# A nanobody against an AMP-binding protein

A serine next to the end of the target chain offers a binder both a hydroxyl and a strand backbone for hydrogen bonding, amid largely nonpolar neighbors. The target is an AMP-binding protein from Enterobacteriaceae, possibly a single domain of it, and the binder is a nanobody. Every structure and binding effect described here is a computational prediction, with no measurement behind it.

Target: HQQLRYTWAELAKAVDCCARGLLALGLQAGERVGIWSPNNAQWCITQFATAKIGVVLVNINPAYRLSELEYALKQSGCRWLICADAFKTSDYHAMLHELLPELESDAVGALQSHMLPELRGVISL

Starting nanobody: QVQLVESGGGLVQAGGSLRLSCAASGRSISDYNMGWFRQAPGKEREFVAAIDKGFGTKYYADSVKGRFTISRDNAKNTVYLQMNSLKPEDTAVYYCAAAPFFFLLILLGEADYWGQGTQVTVSS

A model of the two together, with the target as the first chain:
Amino acid sequence: HQQLRYTWAELAKAVDCCARGLLALGLQAGERVGIWSPNNAQWCITQFATAKIGVVLVNINPAYRLSELEYALKQSGCRWLICADAFKTSDYHAMLHELLPELESDAVGALQSHMLPELRGVISL
Amino acid sequence: QVQLVESGGGLVQAGGSLRLSCAASGRSISDYNMGWFRQAPGKEREFVAAIDKGFGTKYYADSVKGRFTISRDNAKNTVYLQMNSLKPEDTAVYYCAAAPFFFLLILLGEADYWGQGTQVTVSS
Repeated sequence: HQQLRYTWAELAKAVDCCARGLLALGLQAGERVGIWSPNNAQWCITQFATAKIGVVLVNINPAYRLSELEYALKQSGCRWLICADAFKTSDYHAMLHELLPELESDAVGALQSHMLPELRGVISL
Repeated sequence: QVQLVESGGGLVQAGGSLRLSCAASGRSISDYNMGWFRQAPGKEREFVAAIDKGFGTKYYADSVKGRFTISRDNAKNTVYLQMNSLKPEDTAVYYCAAAPFFFLLILLGEADYWGQGTQVTVSS
């Protein structure tokens, strides 16, 4: 069965675009990117894209709260976190702004979190 | 659907500044990753800057980093590009773009909605 949202050709294009976007963020093979999202097509695309370029995807349990999220990000050493909106029914955005008040910085890749010093930024899925 | 209209372009001397505006209608920009692109005659459209919908993370092309600032005002439903220290190489038509999902795609120019563009000309 094909995924309901994509043909195989569309999936391959989306995976390639995602992989190039990750490289554009400066991610290199062996570095880690976290994803905090319910299962969706974009999650699957990200999973294939990271595998394609040798970036390690760290899947974060969608049910985690702030303390579990903080621990997971510290232990994994993620450089970036990709976070779903959860279709506006989740308060992931509020939780992340609480954990990372530095997110309101003007500089990309210059997030300097005291709590998560390896994390360079957070982006939306 | 969202409609995007750019304004604020014009002729400016090298070293000068301009502020571009992208007014959105139809939907709130708070639901979209927003970006600025530019296209000089005979060249492909290139990425300039983007701002993430959920977290406000800003990303800039290396050629404009330190000189340009993207920002947004959700109350006015408007995205801005403050362009400082302008160079003749910045001469282009500047386009505003919006994408509801997947910030990474906007970095590559994969956006759902585009404005008509505003001309910026930087004279030496």

Numbering runs sequentially along each chain, without an antibody scheme. Initially, the binder's CDR2 loop lies against target Val122, Ile123 and that serine, Ser124, while CDR3 reaches the target helix bearing Cys17 through Leu25. Each mutant is made from the reference, the best design so far, and compared with it.

## Phe102→Tyr

Relative to the reference, Phe102→Tyr makes the nanobody a roughly equivalent binder in the prediction. Either CDR3 ring rests against target Cys18 and Leu125. The new hydroxyl hydrogen-bonds to target Thr46, perhaps only repaying the cost of leaving water.

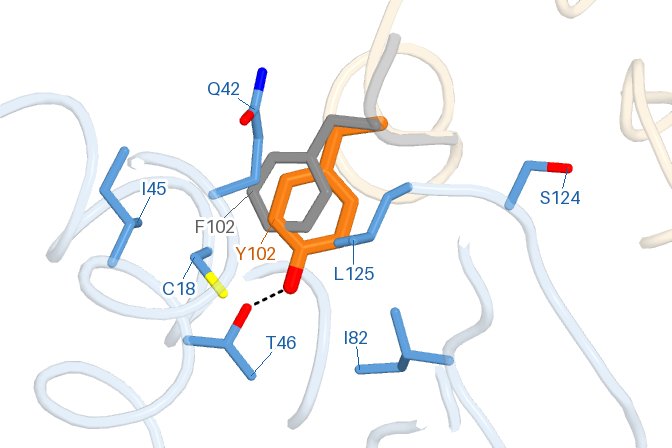
Phe102→Tyr near target Cys18, Thr46 and Leu125, with the old side chain gray, the new one orange and target residues blue. Dashes in these pictures mark polar contacts in a single prediction; the discussion ignores those that don't recur across predictions.

## Asp52→Glu/Gly56→Leu/Phe103→Leu

Once Asp52→Glu/Gly56→Leu/Phe103→Leu is made, the predicted interaction is undermined. In the reference, Asp52 and the Phe103 backbone hydrogen-bond to target Ser124, while Gly56 has no lasting contact. The mutant cannot be placed reliably, and no single change can be blamed.

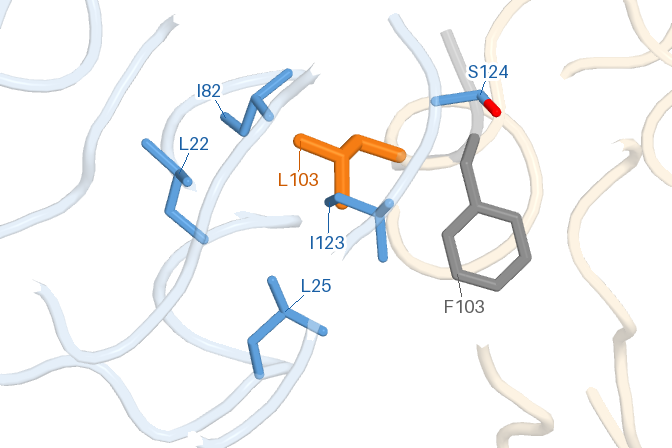
Phe103→Leu, overlaid on the earlier complex, near target Ile123 and Ser124.

## Asn33→Ser

In silico, the Asn33→Ser mutant's affinity is on par with the reference. This CDR1 asparagine only grazes target Ser124, so little seems lost when the shorter serine falls out of reach.

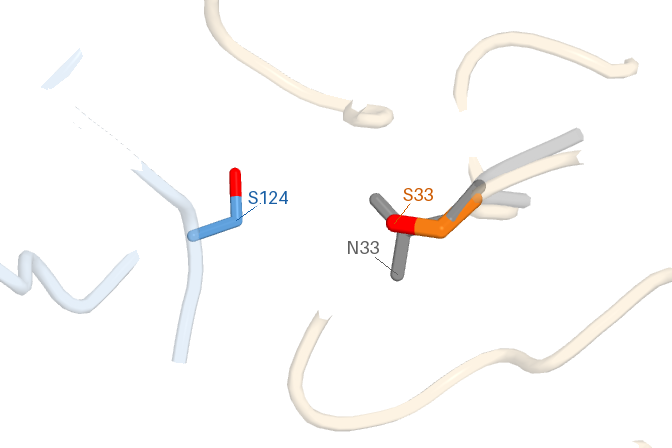
Asn33→Ser near target Ser124.

## Phe103→Lys

Introduced into the reference, Phe103→Lys produces a loss in predicted binding. The phenylalanine covers target Ile123, and with lysine no dependable complex emerges. A charge is probably ill suited to this nonpolar surface.

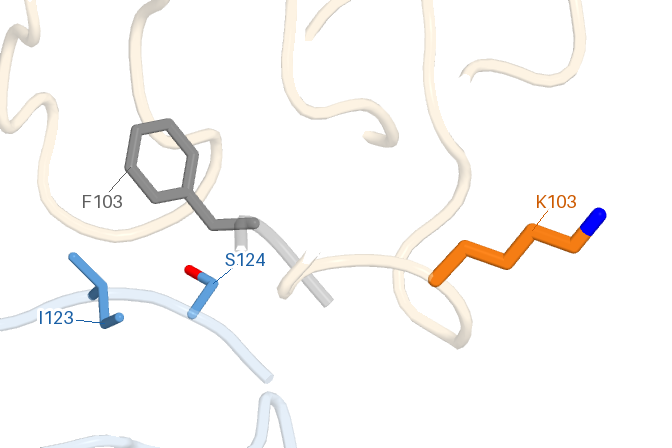
Phe103→Lys, overlaid on the earlier complex, near target Ile123 and Ser124.

## Phe55→Tyr

Phe55→Tyr makes the nanobody about as good a predicted binder as the reference. Both CDR2 rings nestle among target Cys83, His93, Leu96 and Val122 through Ser124, suggesting room for the hydroxyl. Binder Lys58 loses its salt bridge to target Asp106 without evident net cost.

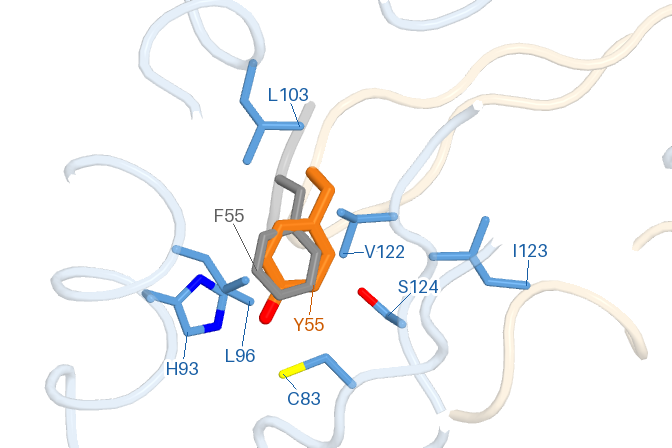
Phe55→Tyr among target Cys83, His93, Leu96 and Val122.

## Asp31→Ser

With Asp31→Ser, the modelled interaction is preserved. Neither side chain at this CDR1 position keeps in touch with the target.

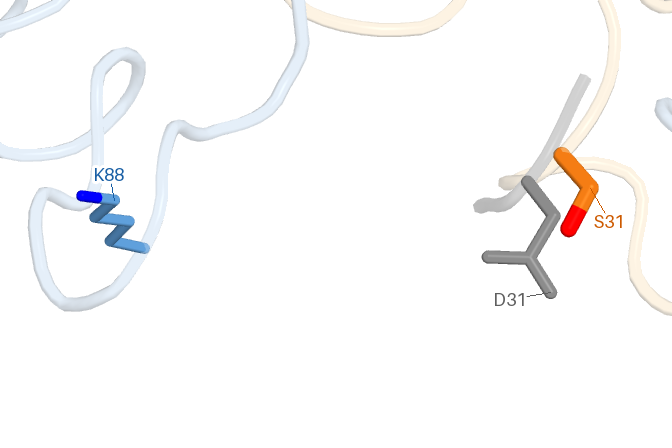
Asp31→Ser with target Lys88.

## Gly54→Asn

The Gly54→Asn mutant's computed affinity improves over the reference. Glycine offers only a backbone hydrogen bond to target Ser124. Asparagine bonds to target Asp85 and Ser124, leans on His93, and uses its backbone to bond to His93 and His97. An amide both donates and accepts hydrogen bonds, which plausibly suits this polar cluster. This mutant becomes the reference.

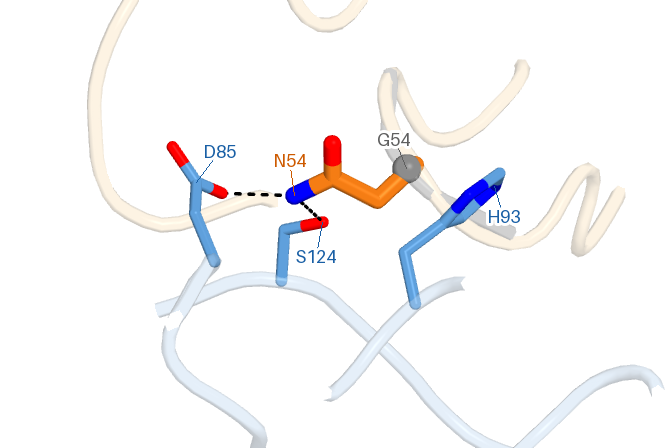
Gly54→Asn beside target Asp85, His93 and Ser124.

## Asn54→Phe/Leu104→Ala/Leu108→Phe

Introduced together, Asn54→Phe/Leu104→Ala/Leu108→Phe produce a large loss in predicted binding. They remove the amide, shorten the leucine covering target Gly21, Leu22, Leu25 and Ile123, and enlarge the one beside target Cys17 and Arg20. No credible binding geometry remains, and any of these changes could be responsible.

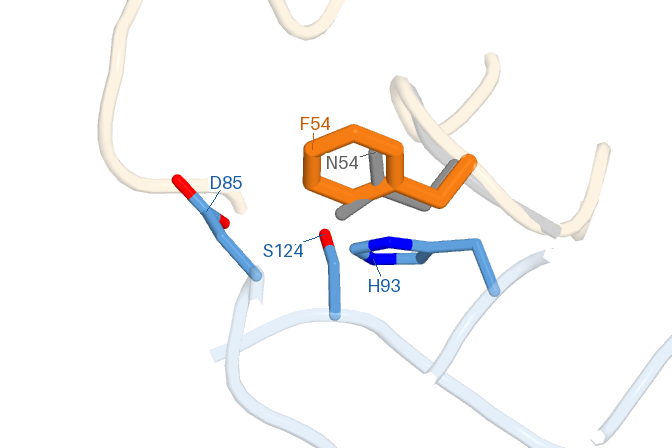
Asn54→Phe near target Asp85, His93 and Ser124.

## Tyr59→Lys/Leu104→Glu/Leu105→Ile

Relative to the reference, Tyr59→Lys/Leu104→Glu/Leu105→Ile makes the nanobody a much poorer predicted binder. Lys59 retains a hydrogen bond to the target Ala24 backbone but loses the tyrosine's contact with target Leu25. The binder shifts, leaving Glu104 just brushing target Cys17 and Ile105 disengaged from it. A carboxylate probably cannot occupy Leu104's nonpolar site, though that change is not isolated.

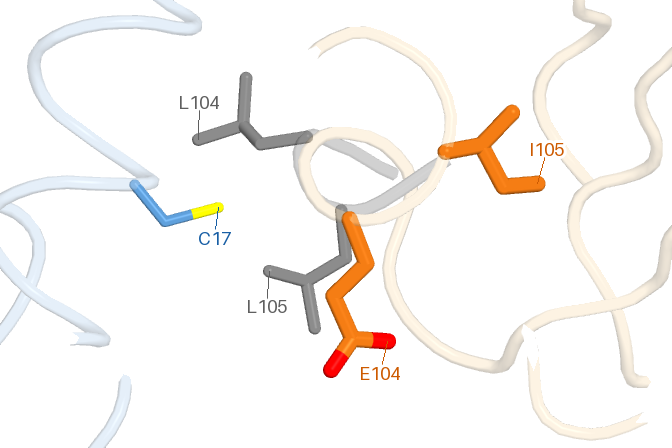
Leu104→Glu/Leu105→Ile near target Cys17, with the old binder overlaid on the new complex.

## Thr57→Ile

Once Thr57→Ile is made, the predicted interaction is weakened. This CDR2 threonine touches target Trp80 and Ile123 and hydrogen-bonds to the Val122 backbone. Isoleucine instead rests on target Leu103 and Val122, and binder Asp52 and Lys53 lose packing against target Ser124. The small, hydroxyl-bearing residue seems to help seat the loop.

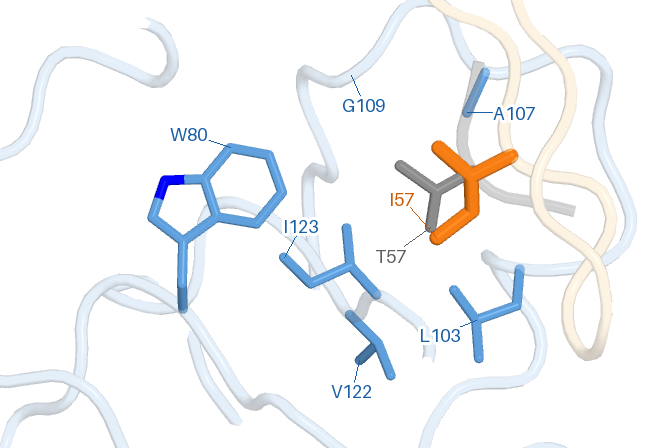
Thr57→Ile among target Trp80, Leu103, Val122 and Ile123.

## Asn54→Ile/Thr57→Phe/Leu104→Gly

In silico, the Asn54→Ile/Thr57→Phe/Leu104→Gly mutant's affinity falls far below the reference. The changes strip hydrogen-bonding side chains from CDR2 and nonpolar bulk from CDR3. With the complex too uncertain to interpret, their effects cannot be separated.

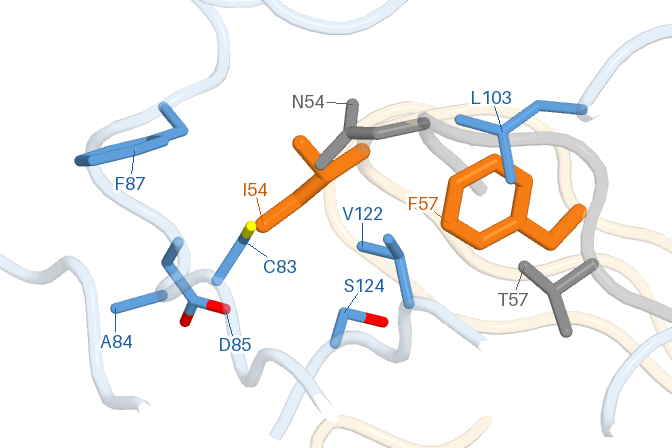
Asn54→Ile/Thr57→Phe near target Asp85, Val122 and Ser124.

## Leu107→Ile

Leu107→Ile produces no net change in predicted binding. The CDR3 leucine lies against target Leu25, whereas isoleucine only skims Ala24 and Leu25, so close packing here appears dispensable.

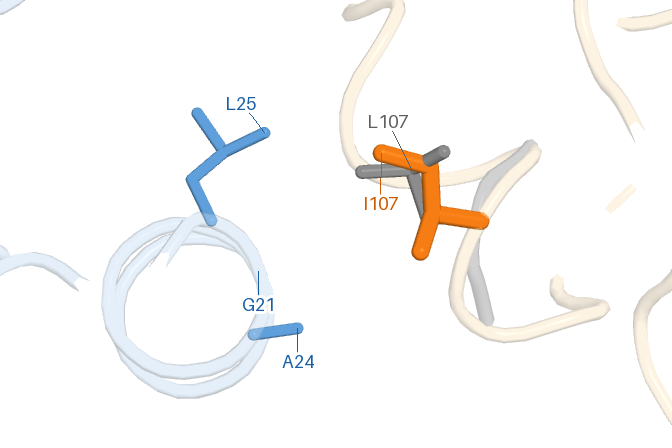
Leu107→Ile near target Ala24 and Leu25.

## Leu107→Tyr

Leu107→Tyr makes the nanobody a poorer predicted binder than the reference. The ring settles on target Cys17, Cys18 and Gly21 as the binder moves. Binder Lys58 loses its salt bridge to target Asp106, and Tyr59 its bond to target Ala24. The added bulk may displace more useful contacts.

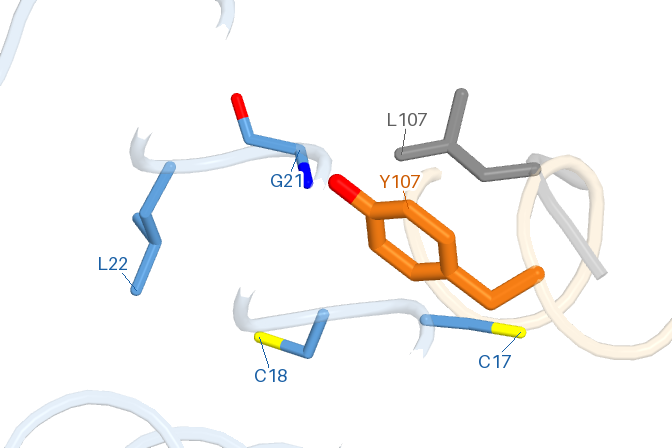
Leu107→Tyr near target Cys17, Cys18 and Gly21, with the old binder overlaid on the new complex.

## Asp52→Gln/Lys53→His/Thr57→Tyr

After Asp52→Gln/Lys53→His/Thr57→Tyr, the modelled interaction is severely undermined. All these CDR2 residues originally engage the target strand from Val122 to Ser124. Disturbing that fit is a likely cause, but the mutant yields no trustworthy structure to confirm it.

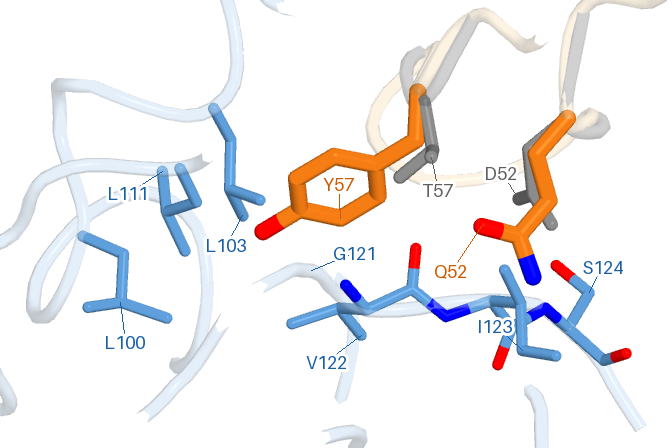
Asp52→Gln/Thr57→Tyr, overlaid on the earlier complex, near target Val122, Ile123 and Ser124.

## Phe103→Ser

The Phe103→Ser mutant's computed affinity declines steeply. Serine still hydrogen-bonds to the target Ser124 backbone but no longer covers Ile123, and binder Thr57 loses contact with that isoleucine too. Together with the lysine result, this suggests that the position needs a large nonpolar side chain.

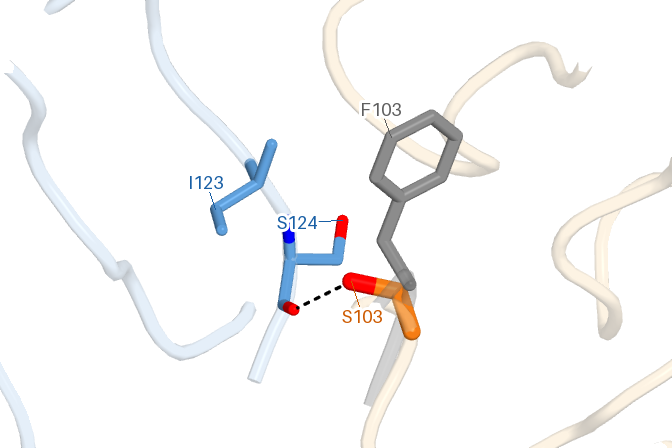
Phe103→Ser beside target Ile123 and Ser124.

## Phe102→Glu

Introduced into the reference, Phe102→Glu produces a gain in predicted binding. Here the phenylalanine touches target Gln42, Ile45 and Leu125, and its backbone bonds to that of Leu125. Glutamate keeps only the packing on Leu125, while binder Tyr59 gains contact with target Trp80. These contacts do not readily explain the gain. The mutant becomes the reference.

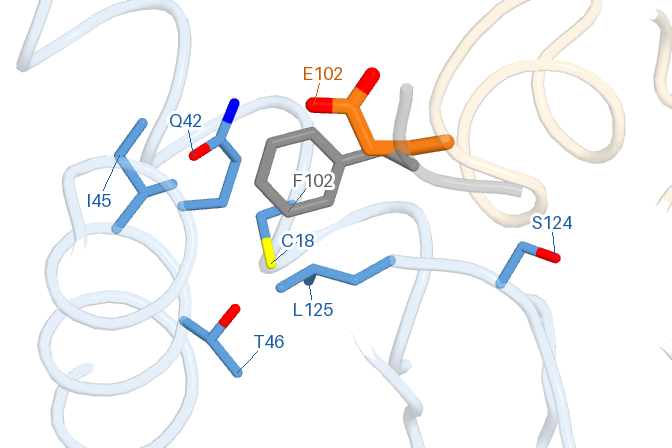
Phe102→Glu near target Gln42, Ile45 and Leu125.

## Ser28→Thr/Glu102→Phe/Leu107→Ala

Relative to the reference, Ser28→Thr/Glu102→Phe/Leu107→Ala makes the nanobody a better predicted binder. Position 28 in CDR1 stays clear of the target. The binder repositions, so the restored Phe102 meets target Ile123 in place of Leu125, and Ala107 meets target Arg20 in place of Ala24 and Leu25. Binder Lys53 gains a hydrogen bond to the target Leu125 backbone and Asn54 gains one to target His93, while Phe103 loses its backbone bond to target Ser124.

The smaller residue at 107 may permit this arrangement, although no mutant tests it alone. All three changes are carried forward.

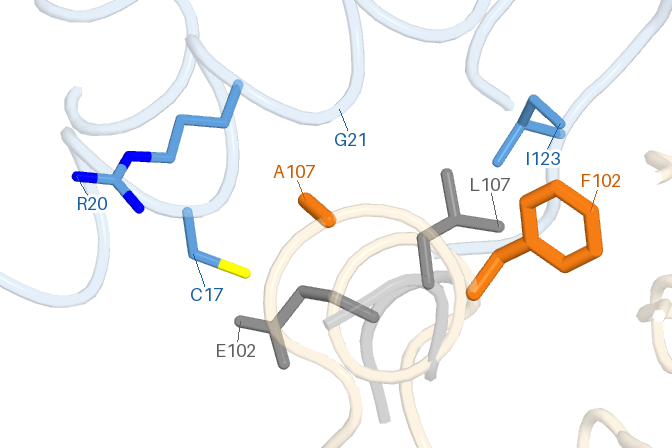
Leu107→Ala/Glu102→Phe near target Arg20 and Ile123, with the old binder overlaid on the new complex.

## Phe102→Ile

Once Phe102→Ile is made, the predicted interaction is weakened. Isoleucine scarcely reaches target Ile123, and binder Thr57 also loses contact there. The ring's reach may matter in this arrangement, even though glutamate was favored in the earlier one.

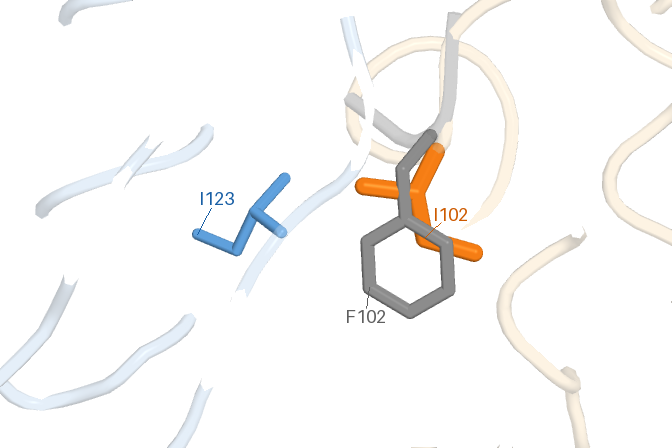
Phe102→Ile near target Ile123.

## What this target wants from a binder

The best design is the Ser28→Thr/Glu102→Phe/Leu107→Ala mutant, whose net changes from the start are Ser28→Thr/Gly54→Asn/Leu107→Ala. It is predicted to bind far better than the starting nanobody, with a confidently modelled interface.

Final nanobody: QVQLVESGGGLVQAGGSLRLSCAASGRTISDYNMGWFRQAPGKEREFVAAIDKNFGTKYYADSVKGRFTISRDNAKNTVYLQMNSLKPEDTAVYYCAAAPFFFLLIALGEADYWGQGTQVTVSS

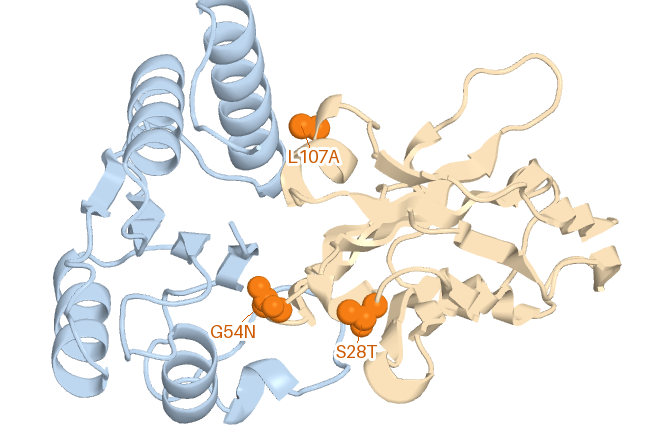
The whole final complex, with the target pale blue, the binder pale orange and side chains that differ from the start as orange spheres.

In CDR2, the predictions favor compact polar residues that meet the target's hydrogen-bonding groups: Asp52 for target Ser124, Asn54 for target Asp85, His93 and Ser124, and Thr57 for the target Val122 backbone. Between them, binder position 55 accepts either phenylalanine or tyrosine in the pocket by target Cys83 and Leu96.

In CDR3, they favor nonpolar coverage. Phe103 ends up against target Cys18, Gly21, Leu22, Leu25 and Ile123, with binder Leu104 and Leu108 on target Cys17. The case for Leu104 rests only on combined changes. Position 102 depends on context, with phenylalanine preferred to isoleucine in the final arrangement, and position 107 does well with a small or aliphatic residue. The CDR1 positions tested appear to contribute little directly.

The predictions argue against lysine or serine at binder position 103, tyrosine at 107 and isoleucine at 57, and against combinations that replace the polar CDR2 residues with bulkier ones.